Target, the large ribosomal RNA subunit accumulation protein YceD from Alcaligenaceae: MHGYPPHIDAIEFARREQEIVGEFNVHRFQRLLEGLPRQPDSSMVQYKLIGSRGLDGSPRLSLSVQANVVLECQRCLGDLGLDIDHQVTLELVRQESELDQDDLEDDDPDAPEKILGSPKFDVGELIEDELILEVPYVPKHEACTVDATVSAEGSADPPEAAQRPSPFAVLGQLKAKSK

Starting binder, a nanobody: QVQLVESGGGLVQAGDSLRLSCAASGRTFNLYAMGWFRQALGKEREFVAVISAAFDRTYYTDSVKGRFTISRDNAKNTVYLQMNSLKPEDTAVYYCARSRDTRGPRFYSPDAVAYWGQGTQVTVSS

This is the structural model for those sequences.
Amino acid sequence: MHGYPPHIDAIEFARREQEIVGEFNVHRFQRLLEGLPRQPDSSMVQYKLIGSRGLDGSPRLSLSVQANVVLECQRCLGDLGLDIDHQVTLELVRQESELDQDDLEDDDPDAPEKILGSPKFDVGELIEDELILEVPYVPKHEACTVDATVSAEGSADPPEAAQRPSPFAVLGQLKAKSK
Amino acid sequence: QVQLVESGGGLVQAGDSLRLSCAASGRTFNLYAMGWFRQALGKEREFVAVISAAFDRTYYTDSVKGRFTISRDNAKNTVYLQMNSLKPEDTAVYYCARSRDTRGPRFYSPDAVAYWGQGTQVTVSS
């Protein structure tokens, strides 16, 4: 069990099929939290990174991330919990030219996204980038029920978690907000 | 290549239980979310349950919550669906599914699935 993820040699990590698992406080992620409401002091990010090789031997990283992030609902302006449970597999390349080198006929929508592998690859930055992508641009409750003391009478809460095994209700990117 | 083989389907009466199993090939089983979809006659394939790759978090469609439990055994490369208190409306072909490698739609639609099993029939008589 690791805390905050180390820098790794990404391609060697993948070639050796290494694994790291860890958790750390979300407050380490300043870019993610910019413009968000205050997060609970005990809020954690859990991660798992696995190196592997594809059938052609290409180096890959598979990342799993779990976090609960408090957002501001843009309908009622109250707190909105976002449960992020995200997984991605990425193919590592050695040179930036390989990112732009598209085989003209190899437009496979299932192919892993390519990223540049580094001898000092910042796993923390990767995790933060993935979490930022999961935050909707215009977060909203499905039905706003968070304001129990204002004069508006809340309607019956839909069973938010019972039908939607997804961590979010609205897709989008969170706008940046200074702290 | 990933191969997924379901088993455990059958004909049961309302109120009965069944346990479905899905055996997955390869050592990469624990890298991916695994789940179950179902398709009733004349309907589109719909999400039932998923277990995440990390930390075994589970999610269910509303109609099965409290009755179905997804789990997995990484040592056996197997995902299970325990189905309790079965209803006639649970009648369907049940498919094991594995998530995609790429960023894309969430695992709650067929478009998020990279590999499907062949399916196992569950029939619940009233």

The site spans target strands carrying Ile50, Arg60 and Asp83 to Thr89, a loop around Asp110, and helical residues including Glu130 and Glu134. Numbering is sequential along each chain, with no antibody scheme. All structures and binding effects here are computed rather than measured. Each mutant is made from, and compared with, the best design so far, called the parent sequence. Residues are the binder's unless identified as the target's.

## Mutant 1

Problem. In CDR3, Ser99 hydrogen-bonds to target Gln87. How does Ser99→Ile alter recognition of the target?

Solution. Recognition is predicted to worsen, and no reliable pose emerges. Isoleucine lacks the hydroxyl, and its branching close to the backbone may suit this loop poorly.

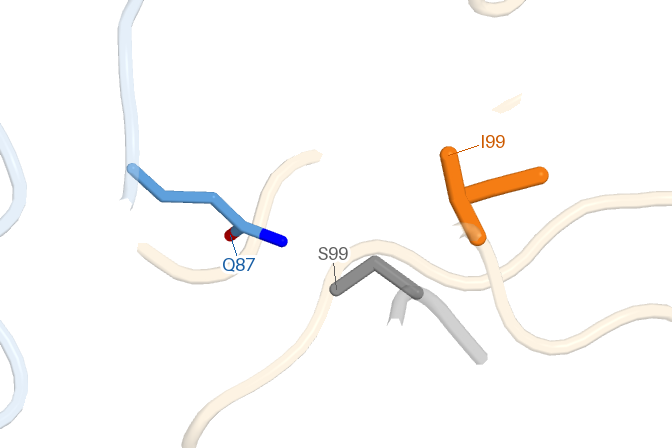
Ser99→Ile beside target Gln87, with the old side chain gray, the new one orange and the target blue. Dashes in these pictures mark polar contacts in a single prediction; a bond that most other predictions lack is treated as absent in the text.

## Mutant 2

Problem. Arg100 in CDR3 forms a salt bridge with target Asp110. Would you expect Arg100→Tyr to help the binder engage?

Solution. No, it should greatly hinder engagement. The model finds no dependable placement, perhaps because neutral tyrosine cannot complement the acidic target loop.

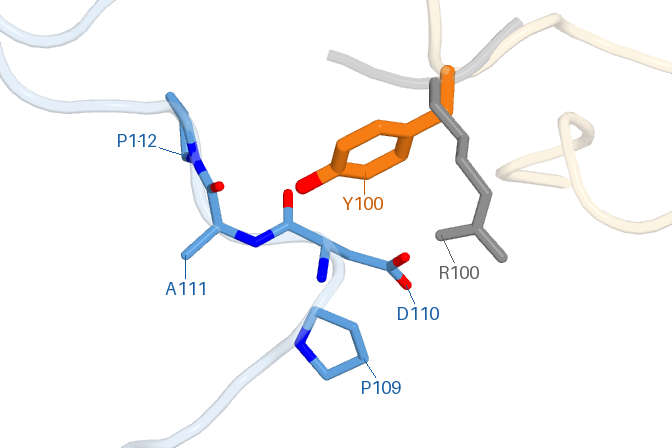
Arg100→Tyr overlaid on the parent pose, near target Pro109 to Pro112.

## Mutant 3

Problem. Ser52 in CDR2 grazes target Asp85. Asp101 in CDR3 pairs with target Arg60 and bonds backbone to backbone with target Thr89. Should you expect Ser52→Lys with Asp101→Thr to boost binding?

Solution. No, expect a decline. The pose is uncertain, and either replacement could be responsible.

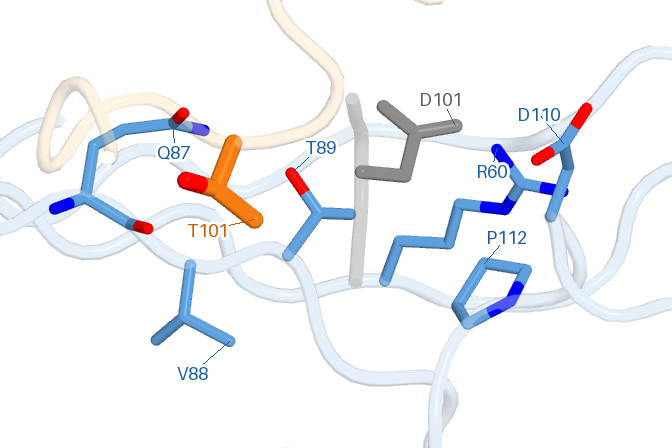
Asp101→Thr overlaid on the parent pose, near target Arg60, Thr89 and Asp110.

## Mutant 4

Problem. Leu31 in CDR1 rests on target Ile50, and its backbone bonds to target Gln87. Arg100 pairs with target Asp110, while Pro105 in CDR3 has no stable contact. Predict the effect of Leu31→Thr, Arg100→Tyr and Pro105→Ser on complex formation.

Solution. Complex formation is predicted to be strongly disfavoured, with no trustworthy pose. Tyr100 is harmful alone and could account for this.

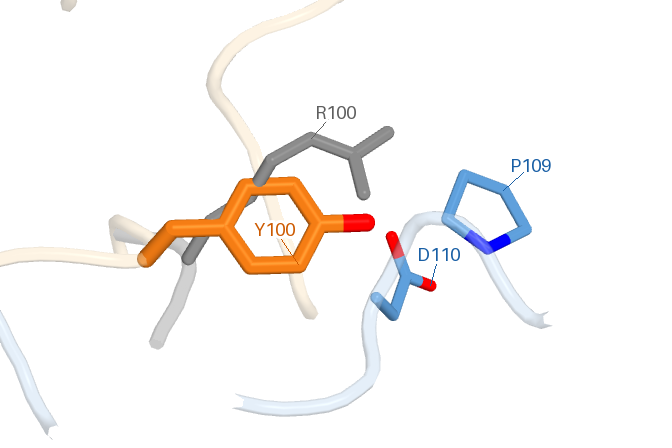
Arg100→Tyr overlaid on the parent pose, near target Pro109 and Asp110.

## Mutant 5

Problem. Is binding better after just Leu31→Thr, beside target Ile50, and Pro105→Ser, which has no regular partner?

Solution. It is predicted to be much worse, again without a settled pose, even with Arg100 intact. Small, polar threonine may cover target Ile50 poorly, although neither replacement is isolated.

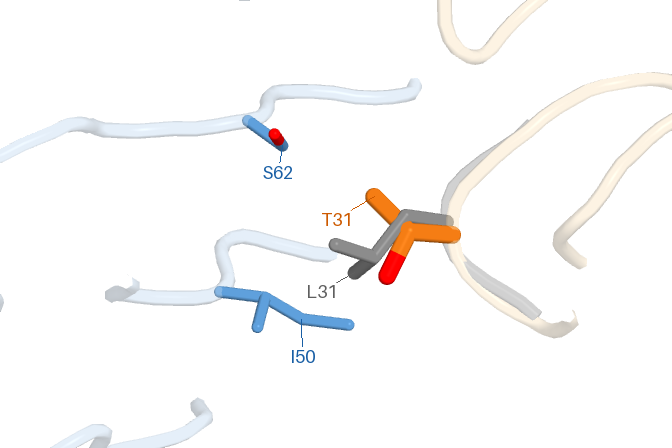
Leu31→Thr overlaid on the parent pose, near target Ile50 and Ser62.

## Mutant 6

Problem. Asp101 contacts target Arg60 and Thr89. How does Asp101→Thr alone alter recognition?

Solution. Predicted recognition worsens, and the binder cannot be placed with confidence. In this parent sequence, threonine apparently offers too little to offset the lost salt bridge.

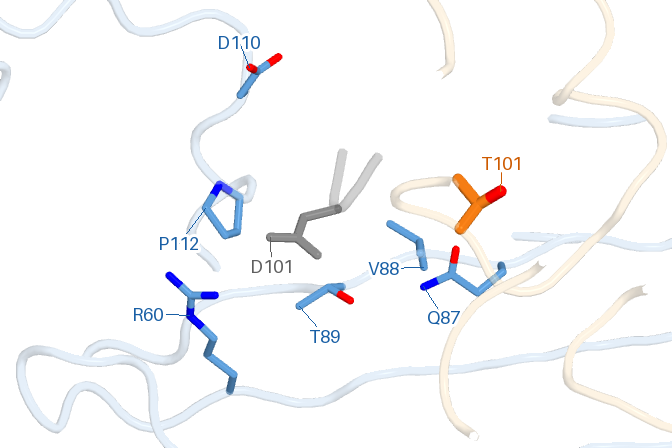
Asp101→Thr overlaid on the parent pose, with target Arg60, Thr89 and Pro112.

## Mutant 7

Problem. Thr102 in CDR3 lies against target Asp110, Ala111 and Pro112. Neither Ala33 in CDR1 nor Pro105 makes a lasting contact. Would you expect Ala33→Asn, Thr102→Ser and Pro105→Ser to help engagement?

Solution. Yes, they should help greatly, and this mutant becomes the parent sequence. The pose shifts. Ser105 hydrogen-bonds to target His86 and Glu134, Ser102 bonds backbone to backbone with target Thr89, and Asn33 brushes target Asp85. Tyr59 and Ser99 lose hydrogen bonds, while Asp101 now meets the like-charged target Asp110. A better-seated CDR3 may explain the gain, but no single replacement can be credited.

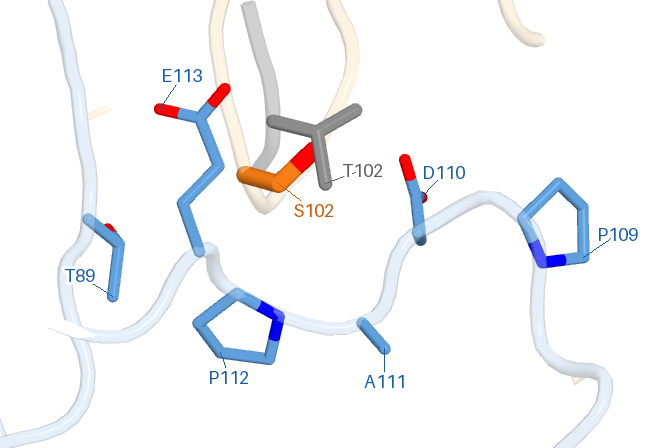
Thr102→Ser beside target Thr89 and Pro109 to Glu113.

## Mutant 8

Problem. Ser52 now hydrogen-bonds to target Asp85, and neighbouring Ala53 only skims target Ser64. Should you expect Ser52→Lys with Ala53→Trp to boost binding?

Solution. No, expect a decline. Lys52 forms a salt bridge with target Asp85, and Trp53 spreads over the target strands around Ile50 and Ser62. However, the pose moves, separating Arg57 from target Asp83 and breaking CDR3's bonds to target His86. Those losses may outweigh the gains.

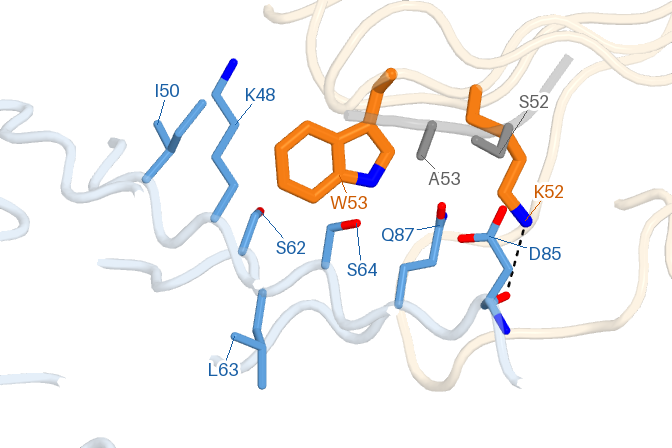
Ala53→Trp and Ser52→Lys among target Lys48, Ile50, Ser64, Asp85 and Gln87.

## Mutant 9

Problem. Ala53 has only a glancing contact with target Ser64. Predict the effect of Ala53→Trp alone on complex formation.

Solution. Complex formation is predicted to be about unaffected, so the parent sequence stays. Trp53 covers target Lys48, Ile50 and Ser62 to Ser64 and hydrogen-bonds to target Gln87. The accompanying shift costs Ser52, Ser102 and Ser105 hydrogen bonds, possibly cancelling the benefit. The comparison implicates Lys52 in the previous decline.

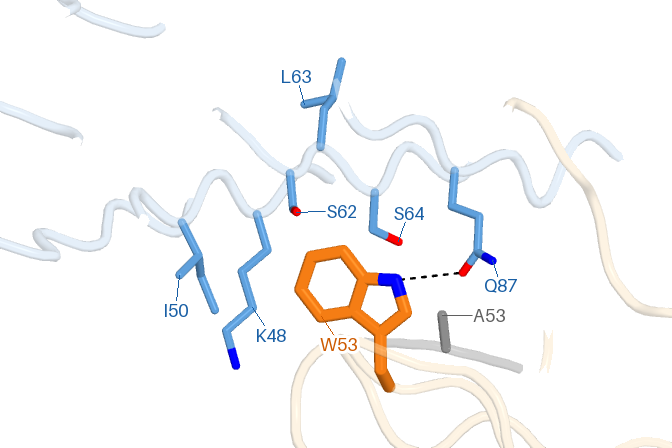
Ala53→Trp against target Lys48, Ile50, Ser62 to Ser64 and Gln87.

## Mutant 10

Problem. In CDR2, Asp56 has no persistent contact, while Tyr59 hydrogen-bonds to target Asp83 and leans on target Val170. Is binding better after Asp56→His and Tyr59→Leu?

Solution. No, it is modelled as far worse. Neither new residue holds the target, and the pose changes, with Arg106 losing its backbone bond to target Asp85. Removing tyrosine's reach and hydroxyl is a plausible cause, though His56 may contribute.

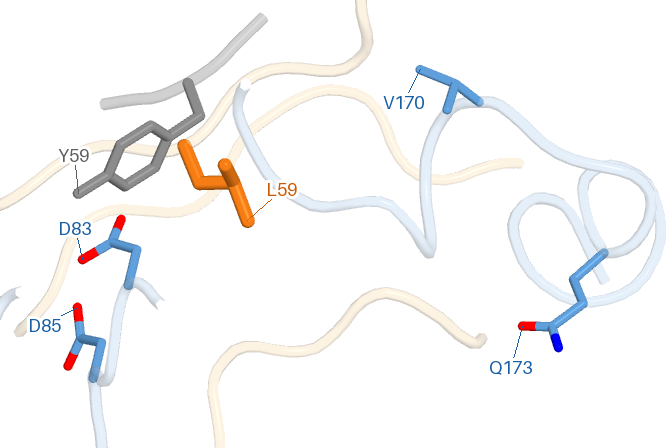
Tyr59→Leu with target Asp83, Asp85, Val170 and Gln173.

## Mutant 11

Problem. Ala53 skims target Ser64, and the backbone of Gly104 in CDR3 bonds to target His86 and Gln87. How do Ala53→Trp and Gly104→Gln alter recognition?

Solution. Recognition is predicted to improve, and both are carried forward. Trp53 again covers the strands, while Gln104 keeps the backbone bond to target Gln87 and adds packing against it. In the adjusted pose, Asn33 also bonds to target Gln87. Since Trp53 alone is neutral, Gln104 appears to make the difference, possibly in cooperation with it.

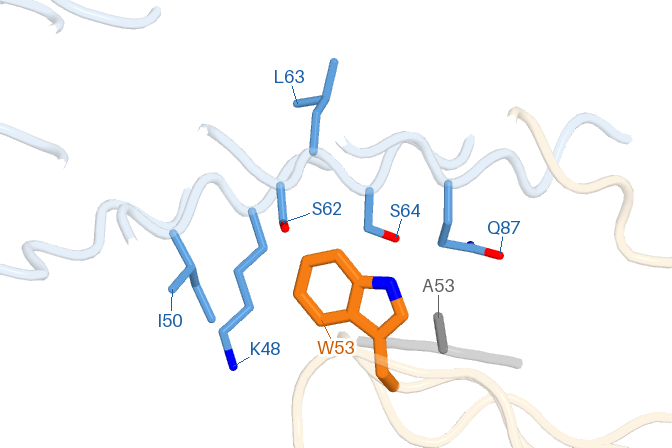
Ala53→Trp beside target Lys48, Ile50, Ser62 to Ser64 and Gln87.

## Mutant 12

Problem. Asp101 now pairs with target Arg60 and bonds to target Thr89, but also presses against target Asp110. Would you expect Asp101→Thr to help engagement here?

Solution. Yes, it should help, and this becomes the parent sequence. The pose shifts, and Thr101 keeps the backbone bond to target Thr89, hydrogen-bonds to target Asp110 and nestles against target Pro112. Exchanging charge repulsion for hydrogen bonding probably outweighs the lost salt bridge. The starting design shows no such repulsion, which may explain why the same replacement hurts there.

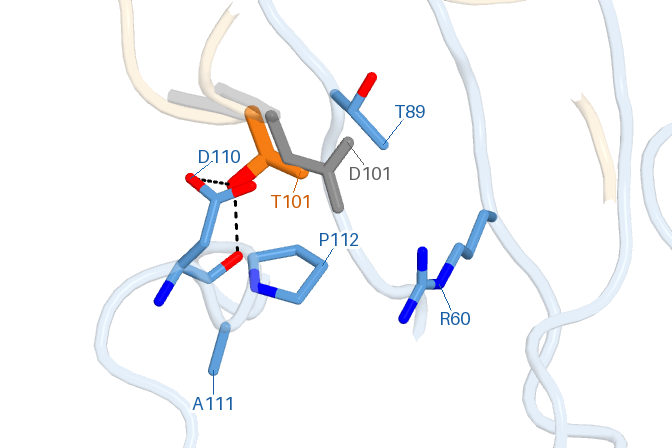
Asp101→Thr among target Arg60, Thr89 and Asp110 to Pro112.

## Mutant 13

Problem. Gln104 lies against target Gln87 and bonds to its backbone. Should you expect Gln104→Gly to boost binding?

Solution. No, expect a steep decline. The backbone bond survives but the packing disappears. The side chain therefore seems important, whether by covering the target or by restraining a loop that glycine leaves flexible.

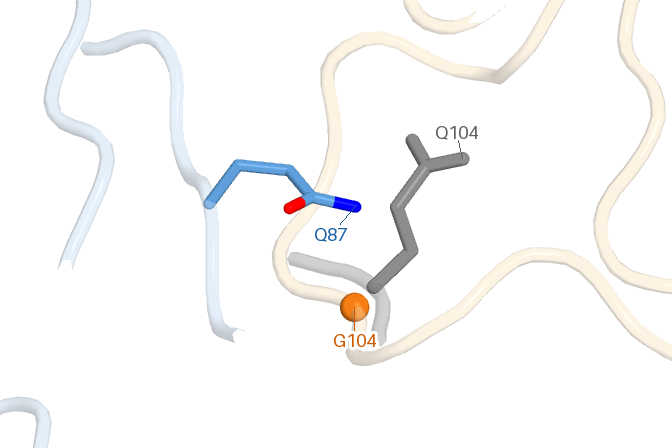
Gln104→Gly beside target Gln87.

## Mutant 14

Problem. Ala54 in CDR2 touches target Lys48, and Ser105 hydrogen-bonds to target Glu134. Predict the effect of Ala54→Ser and Ser105→Gly on complex formation.

Solution. Complex formation is predicted to be disfavoured. Ser54 gains a hydrogen bond to target Ser64, but Gly105 loses the one to target Glu134, and Arg57 and Arg106 lose bonds to target Asp85. The missing hydroxyl may loosen CDR3, although the replacements are not separated.

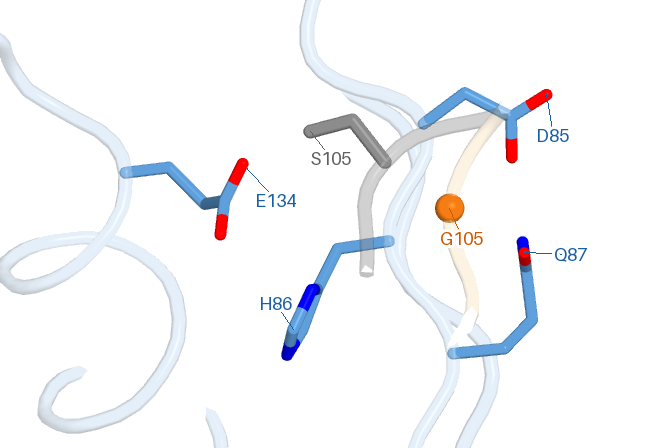
Ser105→Gly near target Asp85, His86, Gln87 and Glu134.

## Mutant 15

Problem. Leu31 rests on target Ile50, and Thr101 fits between target Thr89 and Asp110. Arg103 in CDR3 lies along target His86, Val88 and Leu133, forming salt bridges with target Glu113 and Glu130. Is binding better after Leu31→Phe, Thr101→Arg and Arg103→Lys?

Solution. No, the prediction is far worse, with no credible pose. Arg101 may be repelled by target Arg60, lysine may bridge the glutamates less well, or phenylalanine may fit poorly.

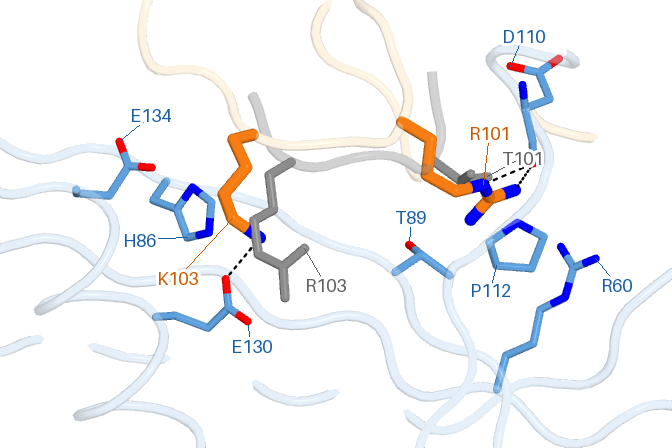
Thr101→Arg and Arg103→Lys near target Arg60, Thr89, Asp110 and Glu130.

## Mutant 16

Problem. Ser102 now only brushes target Gln87, Val88 and Asp110. How does Ser102→Arg alter recognition?

Solution. Recognition is predicted to worsen. Arg102 bonds to the backbone of target Ala111 but finds no salt bridge, while Arg57 and Arg106 lose bonds to target Asp85. The long side chain may disturb how the binder sits.

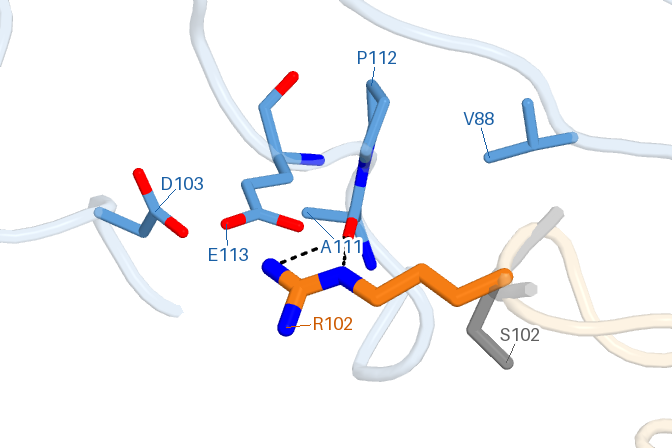
Ser102→Arg near target Val88, Asp103 and Ala111 to Glu113.

## Mutant 17

Problem. Gln104 packs against target Gln87, and Tyr115 in CDR3 grazes target Asp108. Would you expect Gln104→Leu with Tyr115→Phe to help engagement?

Solution. No, they should hinder it. Leu104 preserves glutamine's contacts, and Phe115 has no steady partner. Thr101 loses packing and Arg106 its backbone bond to target Asp85, but the contacts do not reveal which replacement is responsible.

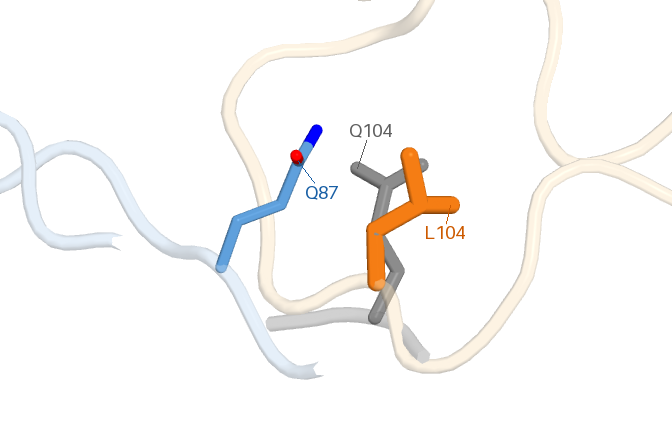
Gln104→Leu beside target Gln87.

## Mutant 18

Problem. Ser99 hydrogen-bonds to target Gln87. Should you expect Ser99→Leu to boost binding?

Solution. No, expect essentially no change, so the parent sequence stays. Leu99 gives up the hydrogen bond and lightly touches target Asp110. That bond seems dispensable here, so the earlier decline with isoleucine may reflect its shape or the different parent.

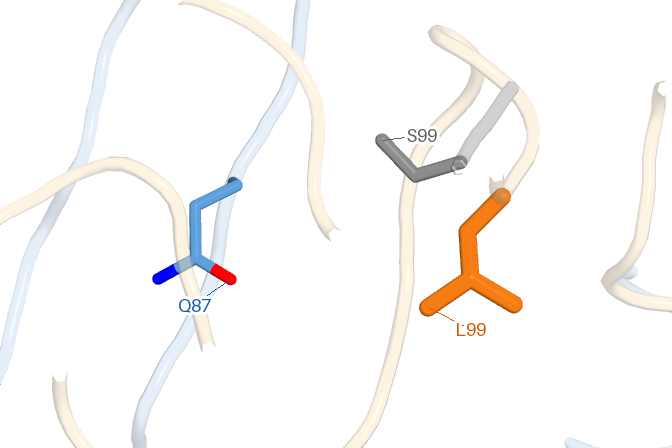
Ser99→Leu beside target Gln87.

## The resulting design

Mutant 12 is the best overall, predicted to bind far better than the start, with a confidently modelled interface. It carries Ala33→Asn, Ala53→Trp, Asp101→Thr, Thr102→Ser, Gly104→Gln and Pro105→Ser.

Final sequence: QVQLVESGGGLVQAGDSLRLSCAASGRTFNLYNMGWFRQALGKEREFVAVISWAFDRTYYTDSVKGRFTISRDNAKNTVYLQMNSLKPEDTAVYYCARSRTSRQSRFYSPDAVAYWGQGTQVTVSS

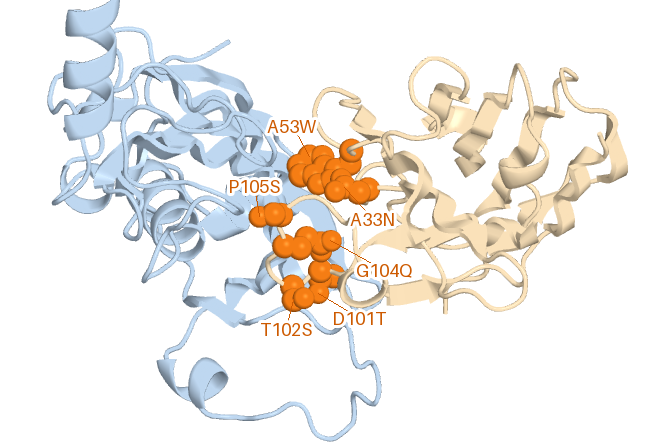
The final complex, with the target pale blue, the binder pale orange and the replaced side chains as orange spheres.

The predictions favour a CDR3 that bonds backbone to backbone with target Asp85, Gln87 and Thr89. In this pose they prefer neutral Thr101 beside target Asp110, a small residue at 102, and Gln104 against target Gln87. Arg103 supplies positive charge for target Glu113 and Glu130, and Ser105 a hydroxyl for target Glu134. Around CDR3, Leu31, Trp53 and Phe55 provide hydrophobic cover for the strands, though tryptophan alone brings no gain, while Arg57 and Tyr59 hold target Asp85.

The predictions argue against glycine at 104, arginine at 102, an acid crowded against target Asp110 and, at least in the starting design, Ile99 and Tyr100. Evidence against Lys52, or against replacing Leu31, Tyr59, Arg103 and Ser105, comes only from combined replacements. Throughout, a new contact appears worthwhile only when it does not cost too much elsewhere in the interface.